Scientist: This site mixes greasy helical surface, a strand edge and loops rich in acidic residues. How does one small protein satisfy all three? The target is a long-chain-fatty-acid–CoA ligase from Methanosarcina horonobensis, possibly just one domain, and the binder is an 89-residue minibinder.

Target: METDAHITERARKTPQNIALEEGKNSISCSCLENGINAIASYLKDFKHCRFAILAESGIQYAKLLLAIYRSENISVPLPIEFPRFSLGQLSVKVLL

Starting binder: EELVLYFRQEVTRRVGDEEYTFTIRAWRASSGSFVLELTQRRIRTGEERVLNRVPVPLLEYLRIAIELANASIDRLARGLPLMRIVGAF

Here is the predicted structure of the unmutated complex.
């Protein structure tokens, strides 16, 4: 299984470089790595689980997708307006 | 290095009074890495511009990058800022 080493390497080599940007907001490579690790640590006891994502934030949304990948889980991106009562039909865990 | 088209998705959205076609393309290099490109074309004039172009070293990152490109199209359609991958990979 391939690891998420490329993002970690960018954080080590060029920690202050911009990794993602969204309008006036941006996140450095080191901050992205730290954010991914924090979320992945929360997910450490789950593997191959399906996590629904109902976040509209650009940078935060990216961190969630990458952390789910790093923790060896499966992302299920949903539109922010997805009916909450329908979530029970999908057999997913929810991450906001 | 030769690039071969690996993935193409096209979506049309209305933004204000204009309609745009957004195209997500990924090319695969012989090395196994990818280049992802998001372009926007104004239907009325045919004017086209590149909104994001980024190297993507792994297939799993490509899947995430395509998802992020789709989210960016939805954001632009709502009048929100584009999210771009700049140097994450």
């Amino acid at each position: 299984m391939e690891t998420d080493a490329h993002i970690t390497e960018r954080a080590r080599k060029t920690p202050q470089n911009i990794a993602l940007e969204e309008g006036k907001n941006s996140i450095s490579c080191s901050c992205l790595e730290n954010g991914i690790n924090a979320i992945a640590s929360y997910l450490k006891d789950f593997k191959h689980c399906r996590f629904a994502i109902l976040a509209e934030s650009g940078i935060q949304y990216a961190k969630l997708l990458l952390a789910i990948y790093r923790s060896e889980n499966i992302s299920v991106p949903l539109p922010i307006e997805f009916p909450r009562f329908s979530l029970g039909q999908l057999s997913v865990k929810v991450l906001l | 290095e030769e690039l071969v088209l690996y993935f193409r998705q096209e979506v049309t959205r209305r933004v204000g009074d204009e309609e745009y076609t957004f195209t997500i393309r990924a090319w695969r290099a012989s090395s196994g890495s990818f280049v992802l490109e998001l372009t926007q074309r104004r239907i009325r004039t045919g004017e086209e511009r590149v909104l994001n172009r980024v190297p993507v070293p792994l297939l799993e990152y490509l899947r995430i990058a395509i998802e992020l490109a789709n989210a960016s199209i939805d954001r632009l359609a709502r009048g929100l800022p584009l999210m771009r991958i700049v140097g994450a990979f």

Colleague: The starting design lays a helix against the target's helices and runs its tail along the strand. Every structure and binding outcome here comes from computation, not from experimental measurement.

Scientist: The first candidate changes arginine 75 to histidine. In the binder's helix, that arginine forms a salt bridge with target Glu22.

Colleague: The substitution is predicted to be neutral, so the start remains the running best. His75 gives up the bridge and rests against target Ser57. Exposed ion pairs compete with water, which may explain the small cost.

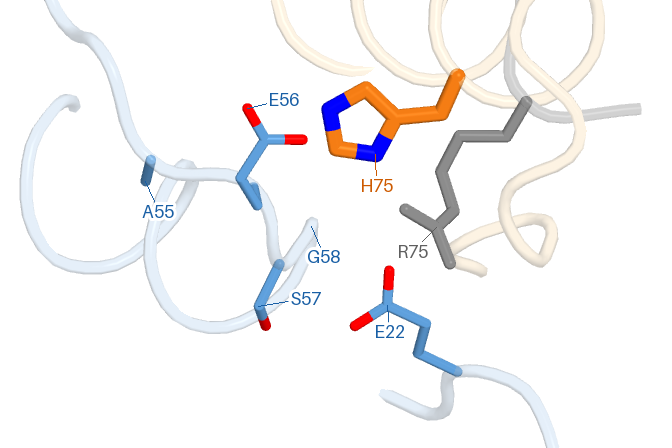
Arginine 75 to histidine near target Glu22 and Ser57, with the old side chain gray, the new one orange and target residues blue. Here and below, any dashes link polar atoms that lie close in one sampled model; the discussion ignores those that don't recur across predictions.

Scientist: What about glycine 87 to phenylalanine with phenylalanine 89 to valine? In the tail, Gly87 makes backbone hydrogen bonds with target Ile18 and Ala19. Phe89 contacts target Ile7, and its backbone bonds to Arg10.

Colleague: Predicted binding is far weaker, and the binder cannot be placed reliably. A ring at 87 might crowd the strand pairing, or valine might cover Ile7 poorly, but the pair doesn't separate these possibilities.

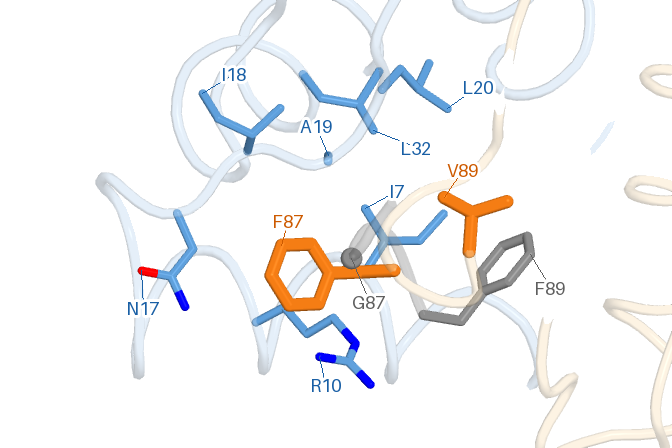
Glycine 87 to phenylalanine and phenylalanine 89 to valine, with target Ile7, Arg10, Ile18 and Ala19.

Scientist: And phenylalanine 89 to glutamate alone, at that spot beside target Ile7 and Arg10?

Colleague: Computed binding goes down sharply. Glu89 loses both contacts and only grazes target Met1. Even with an arginine nearby, a carboxylate seems a poor replacement for a ring covering nonpolar surface.

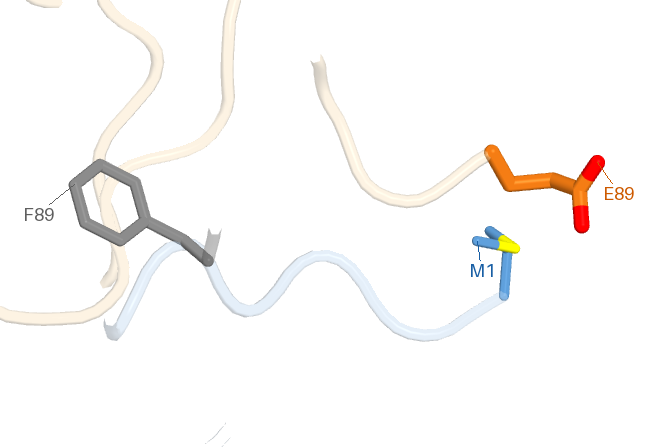
Phenylalanine 89 to glutamate with target Met1, the old binder overlaid on the new pose.

Scientist: Suppose arginine 75 to histidine comes with leucine 80 to arginine. Arg75 pairs with target Glu22, while Leu80, in the loop after the helix, brushes target Glu56.

Colleague: The pair is predicted to stabilize the complex and becomes the running best. Arg80 lies along Glu56 and hydrogen-bonds to its backbone. His75 bonds to the backbone of target Ala55 and contacts target Tyr61. Since histidine alone is neutral, Arg80 appears to make the difference, at least alongside His75. A long hydrogen-bond donor plausibly suits this acidic loop better than leucine.

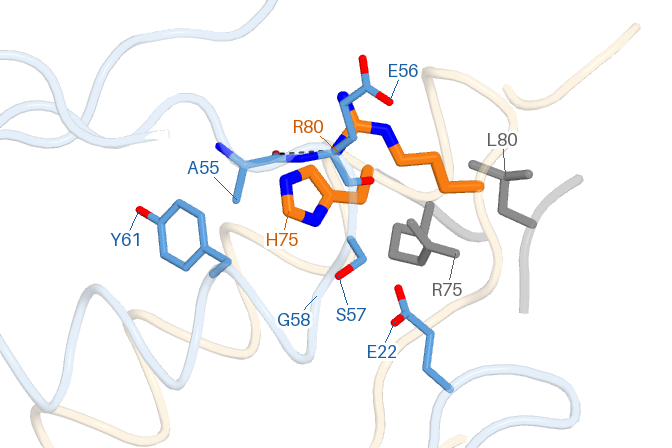
Arginine 75 to histidine and leucine 80 to arginine, with target Glu22, Ala55, Glu56 and Tyr61.

Scientist: From there, consider leucine 82 to lysine with alanine 88 to glutamate. Leu82 skims target Glu21, Glu22 and Gly23, and Ala88 sits against target Ala19, bonded backbone to backbone.

Colleague: The modelled interaction gets much weaker. Lys82 stays peripheral, while Glu88 leaves Ala19 for a salt bridge with target Arg10, and binder Gly87 loses its bond to target Ile18. The new ion pair may not repay the disturbed strand pairing, though either substitution could be responsible.

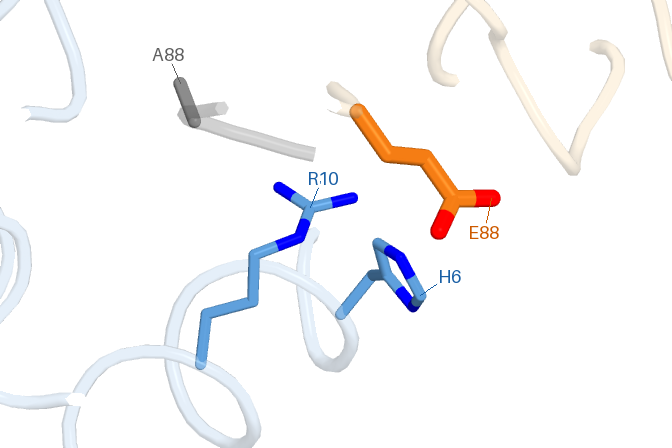
Alanine 88 to glutamate with target His6 and Arg10, the old binder overlaid on the new pose.

Scientist: How does glutamate 60 to proline fare? Glu60, early in the binder's helix, lies near the like charge of target Glu2.

Colleague: Predicted binding is essentially unchanged, so it isn't kept. Pro60 meets target Thr3. Helices often accept proline in their first turn, and the repulsion it removes is probably minor.

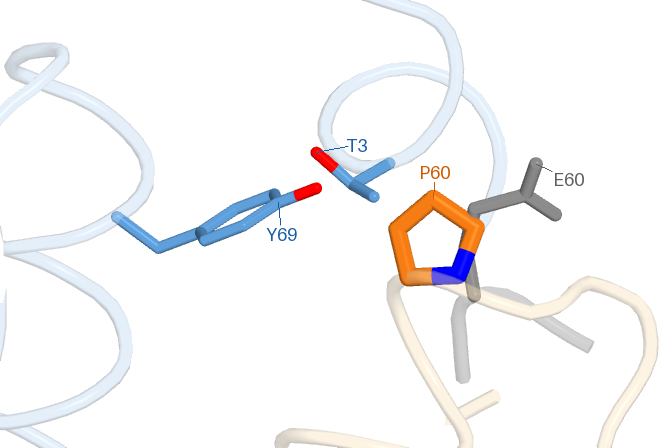
Glutamate 60 to proline, with target Thr3 and Tyr69.

Scientist: Farther along that helix, Asp74 lies against target Ile80. What does aspartate 74 to leucine do?

Colleague: It is predicted to be neutral and isn't adopted. Leu74 touches the same isoleucine. That looks like a better chemical match, but the contact may be too exposed for it to matter.

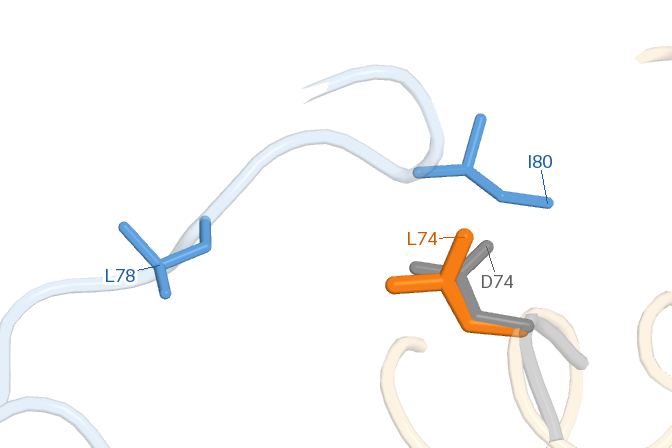
Aspartate 74 to leucine, with target Leu78 and Ile80.

Scientist: Take leucine 82 to arginine with phenylalanine 89 to leucine. Leu82 borders target Glu21 through Gly23, and Phe89 contacts target Ile7 and Arg10.

Colleague: Together they are predicted to destabilize the complex severely, and no trustworthy bound arrangement emerges. Leucine preserves nonpolar character at 89 without the flat ring, but with a charge also arriving at 82, neither substitution can be singled out.

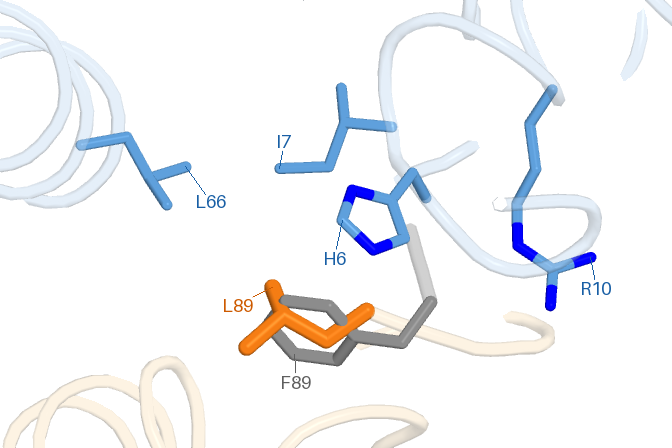
Phenylalanine 89 to leucine, with target His6, Ile7, Arg10 and Leu66.

Scientist: What about glutamate 60 to valine, again replacing the acid near target Glu2?

Colleague: Computed binding holds level, and the running best stands. Val60 contacts target Thr3, while binder Ala88 loses its backbone bond to target Ala19. With proline also tolerated, position 60 seems fairly indifferent to its side chain.

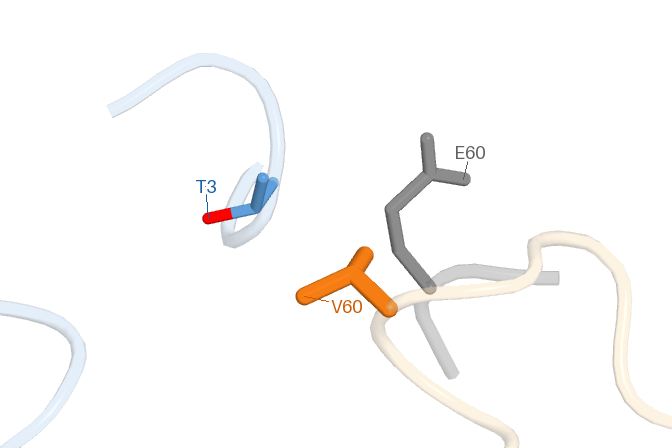
Glutamate 60 to valine, with target Thr3.

Scientist: Just before the helix comes leucine 58 to aspartate. In the running best, Leu58 has no consistent target contact.

Colleague: Predicted binding is stronger, and this becomes the running best. Asp58 only brushes target His6. Elsewhere, binder Tyr61 gains a hydrogen bond to the backbone of target Ile7, and binder Glu67 gains one to the target's own Tyr61. Aspartate often stabilizes the start of a helix, so the benefit may be indirect. Its own contact explains little.

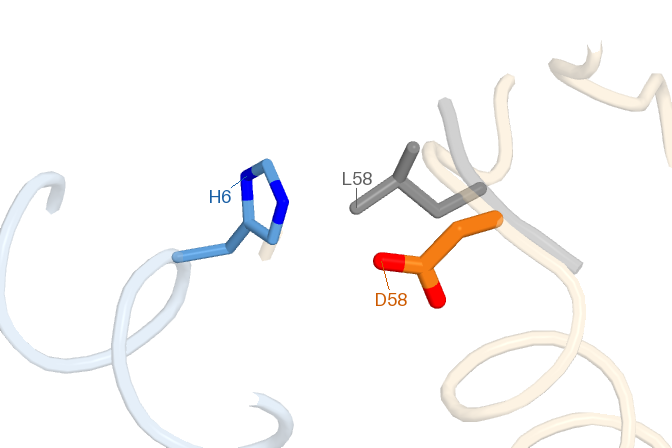
Leucine 58 to aspartate, with target His6.

Scientist: On that background, what of glutamate 60 to proline with glycine 87 to asparagine? Glu60 now grazes target Thr3, and Gly87 pairs with the backbone of target Ile18 and Ala19.

Colleague: The modelled interaction is about as strong as before, so neither is carried forward. Pro60 rests on Thr3, and Asn87 keeps the pairing while adding a side-chain bond to Ile18's backbone. Binder Tyr61 loses its bonds to target His6 and Ile7, so gains and losses may cancel.

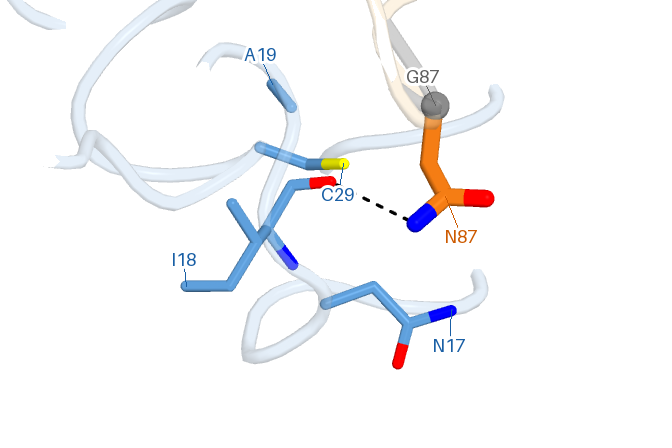
Glycine 87 to asparagine, with target Asn17, Ile18, Ala19 and Cys29.

Scientist: In mid-helix, consider glutamate 67 to proline with alanine 71 to glycine. Glu67 hydrogen-bonds to target Tyr61 and Ser75 and touches Leu65. Ala71 sits against that same tyrosine.

Colleague: The pair is predicted to be strongly deleterious. Pro67 loses those bonds and just skims target Tyr61 and Leu65, while Gly71 merely grazes target Ser57. Binder His75 also leaves target Ala55 and Tyr61. Proline interrupts helical hydrogen bonding and glycine adds flexibility, so either or both could unsettle this face.

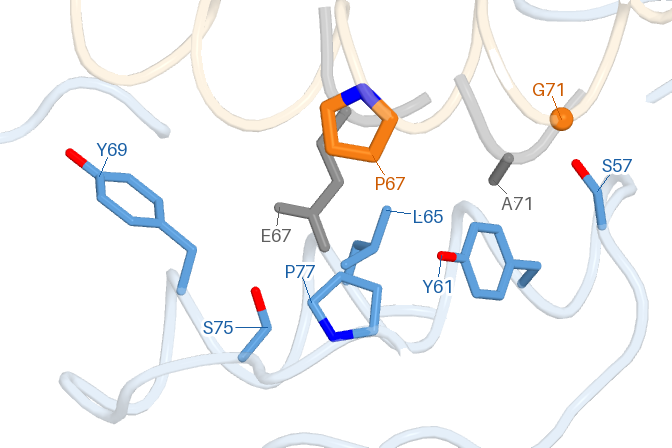
Glutamate 67 to proline and alanine 71 to glycine, with target Ser57, Tyr61, Leu65 and Ser75.

Scientist: And glycine 87 to asparagine by itself, where the backbone meets target Ile18 and Ala19?

Colleague: That is predicted to be neutral and isn't retained. Asn87 again preserves the pairing and adds its bond to Ile18, though binder Val86 loses contact with that residue. The backbone seems to matter more here than glycine itself.

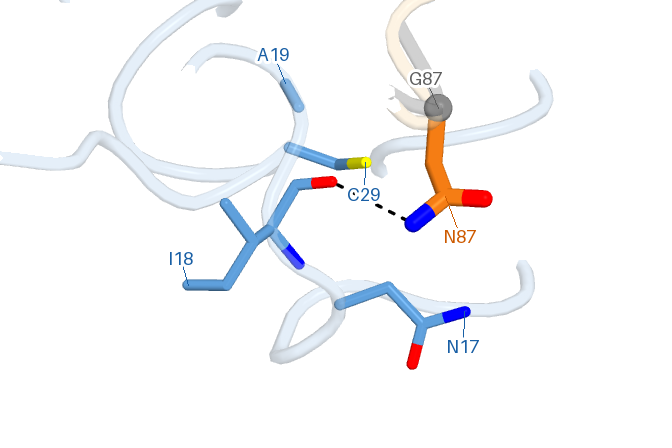
Glycine 87 to asparagine, with target Asn17, Ile18, Ala19 and Cys29.

Scientist: What happens with leucine 82 to arginine alone? The leucine only just reaches target Glu21, Glu22 and Gly23.

Colleague: Computed binding goes down steeply. Arg82 remains at the fringe without forming a salt bridge, and binder His75 loses target Ala55 and Tyr61. The local contacts don't explain so large a drop, but perhaps leucine helps shape the binder's loop. Position 82 could therefore also account for the earlier losses with lysine or arginine there.

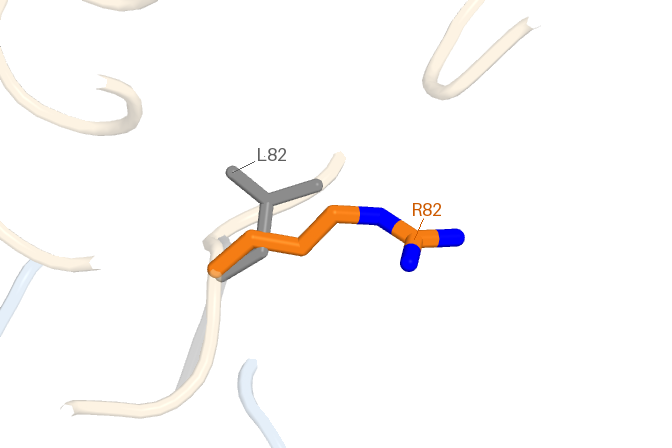
Leucine 82 to arginine, with no target residue close enough to be drawn.

Scientist: How about leucine 82 to phenylalanine, at the same edge of target Glu21 through Gly23?

Colleague: Predicted binding hardly moves, so leucine stays. Phe82 makes the same glancing contacts. Tolerance of a ring suggests that this position needs nonpolar bulk more than a particular shape.

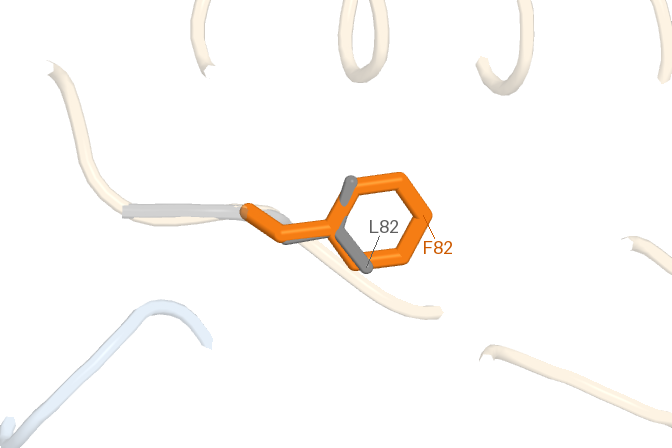
Leucine 82 to phenylalanine, with no target residue close enough to be drawn.

Scientist: Next door is methionine 83 to arginine. Met83 nestles against target Leu20, Glu22 and Gly58.

Colleague: The modelled interaction gets far weaker, with no dependable placement of the binder. Methionine probably occupies a sheltered spot between strand and helix, where burying a charge would be costly despite the nearby glutamate.

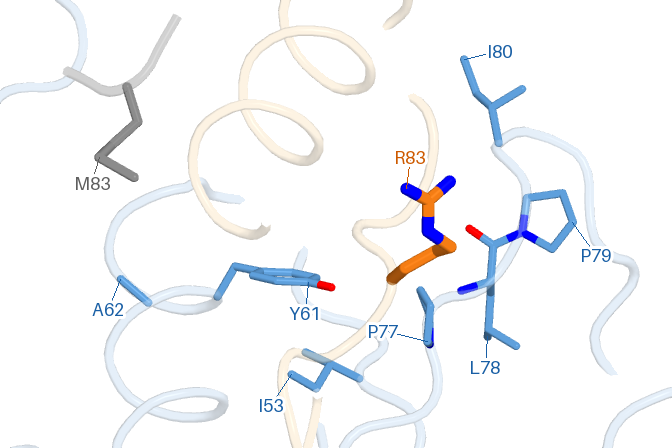
Methionine 83 to arginine, overlaid on the earlier design's pose, with target Ile53, Tyr61, Ala62 and Pro77.

Scientist: What about the binder's tyrosine 61 to methionine? It lies against target Thr3, His6 and Ile7 and hydrogen-bonds to their backbone.

Colleague: It is predicted to be neutral, leaving the running best in place. Met61 keeps contact with His6 and Ile7 without those bonds. Binder Asp58 gains a bond to His6, while binder Phe89 loses contact with Ile7. Nonpolar coverage may matter more here than the hydroxyl.

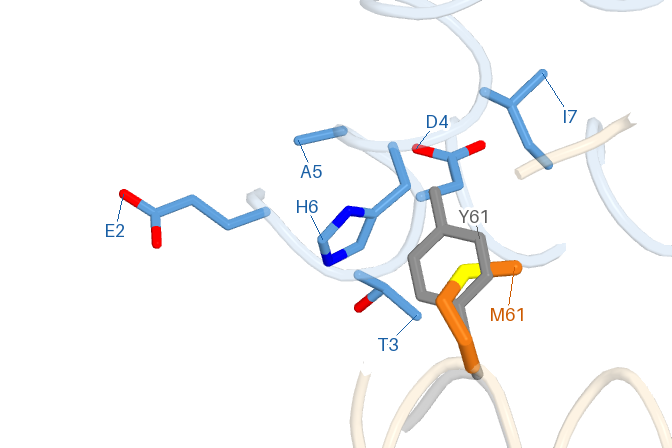
Tyrosine 61 to methionine, with target Thr3, His6 and Ile7.

Scientist: Which design comes out best overall?

Colleague: The one carrying leucine 58 to aspartate, arginine 75 to histidine and leucine 80 to arginine. Its predicted binding is far stronger than the start's, and its interface is modelled with confidence.

Final binder: EELVLYFRQEVTRRVGDEEYTFTIRAWRASSGSFVLELTQRRIRTGEERVLNRVPVPDLEYLRIAIELANASIDHLARGRPLMRIVGAF

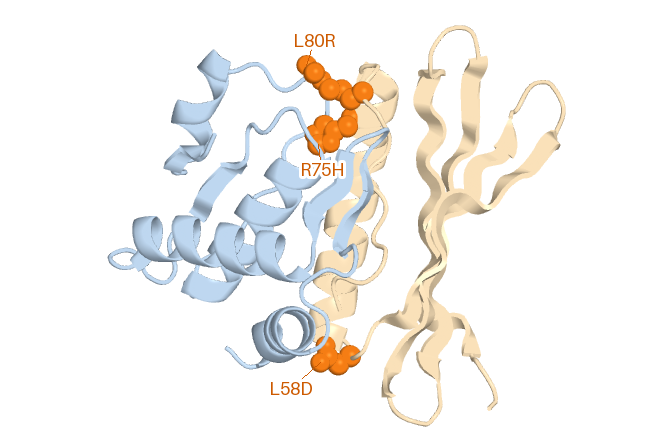
The whole final complex, with the target pale blue, the binder pale orange and side chains that differ from the start as orange spheres.

Scientist: So what does this target want from a binder?

Colleague: The predictions favor an unbroken helix and a tail paired with the target's strand. In the helix, binder Ile64, Leu68 and Ala71 cover the patch formed by target Tyr61, Ala62, Leu65, Leu66 and Tyr69, while Glu67 supplies hydrogen bonds. Binder position 61 accepts tyrosine or methionine against target His6 and Ile7, and aspartate is favored just ahead of the helix at 58. At the far end, Arg80, accompanied by His75, suits the backbone of target Ala55 and Glu56.

The binder's loop and tail favor nonpolar bulk at 82, methionine at 83 and phenylalanine at 89, with Arg84 and Val86 through Ala88 bonding to the backbone from target Ile18 to Glu21. Binder positions 60 and 74 allow some variety, and 87 accepts asparagine. The predictions argue against proline with glycine in mid-helix, and against arginine at 82 or 83 and glutamate at 89, even though an opposite charge lies nearby on the target.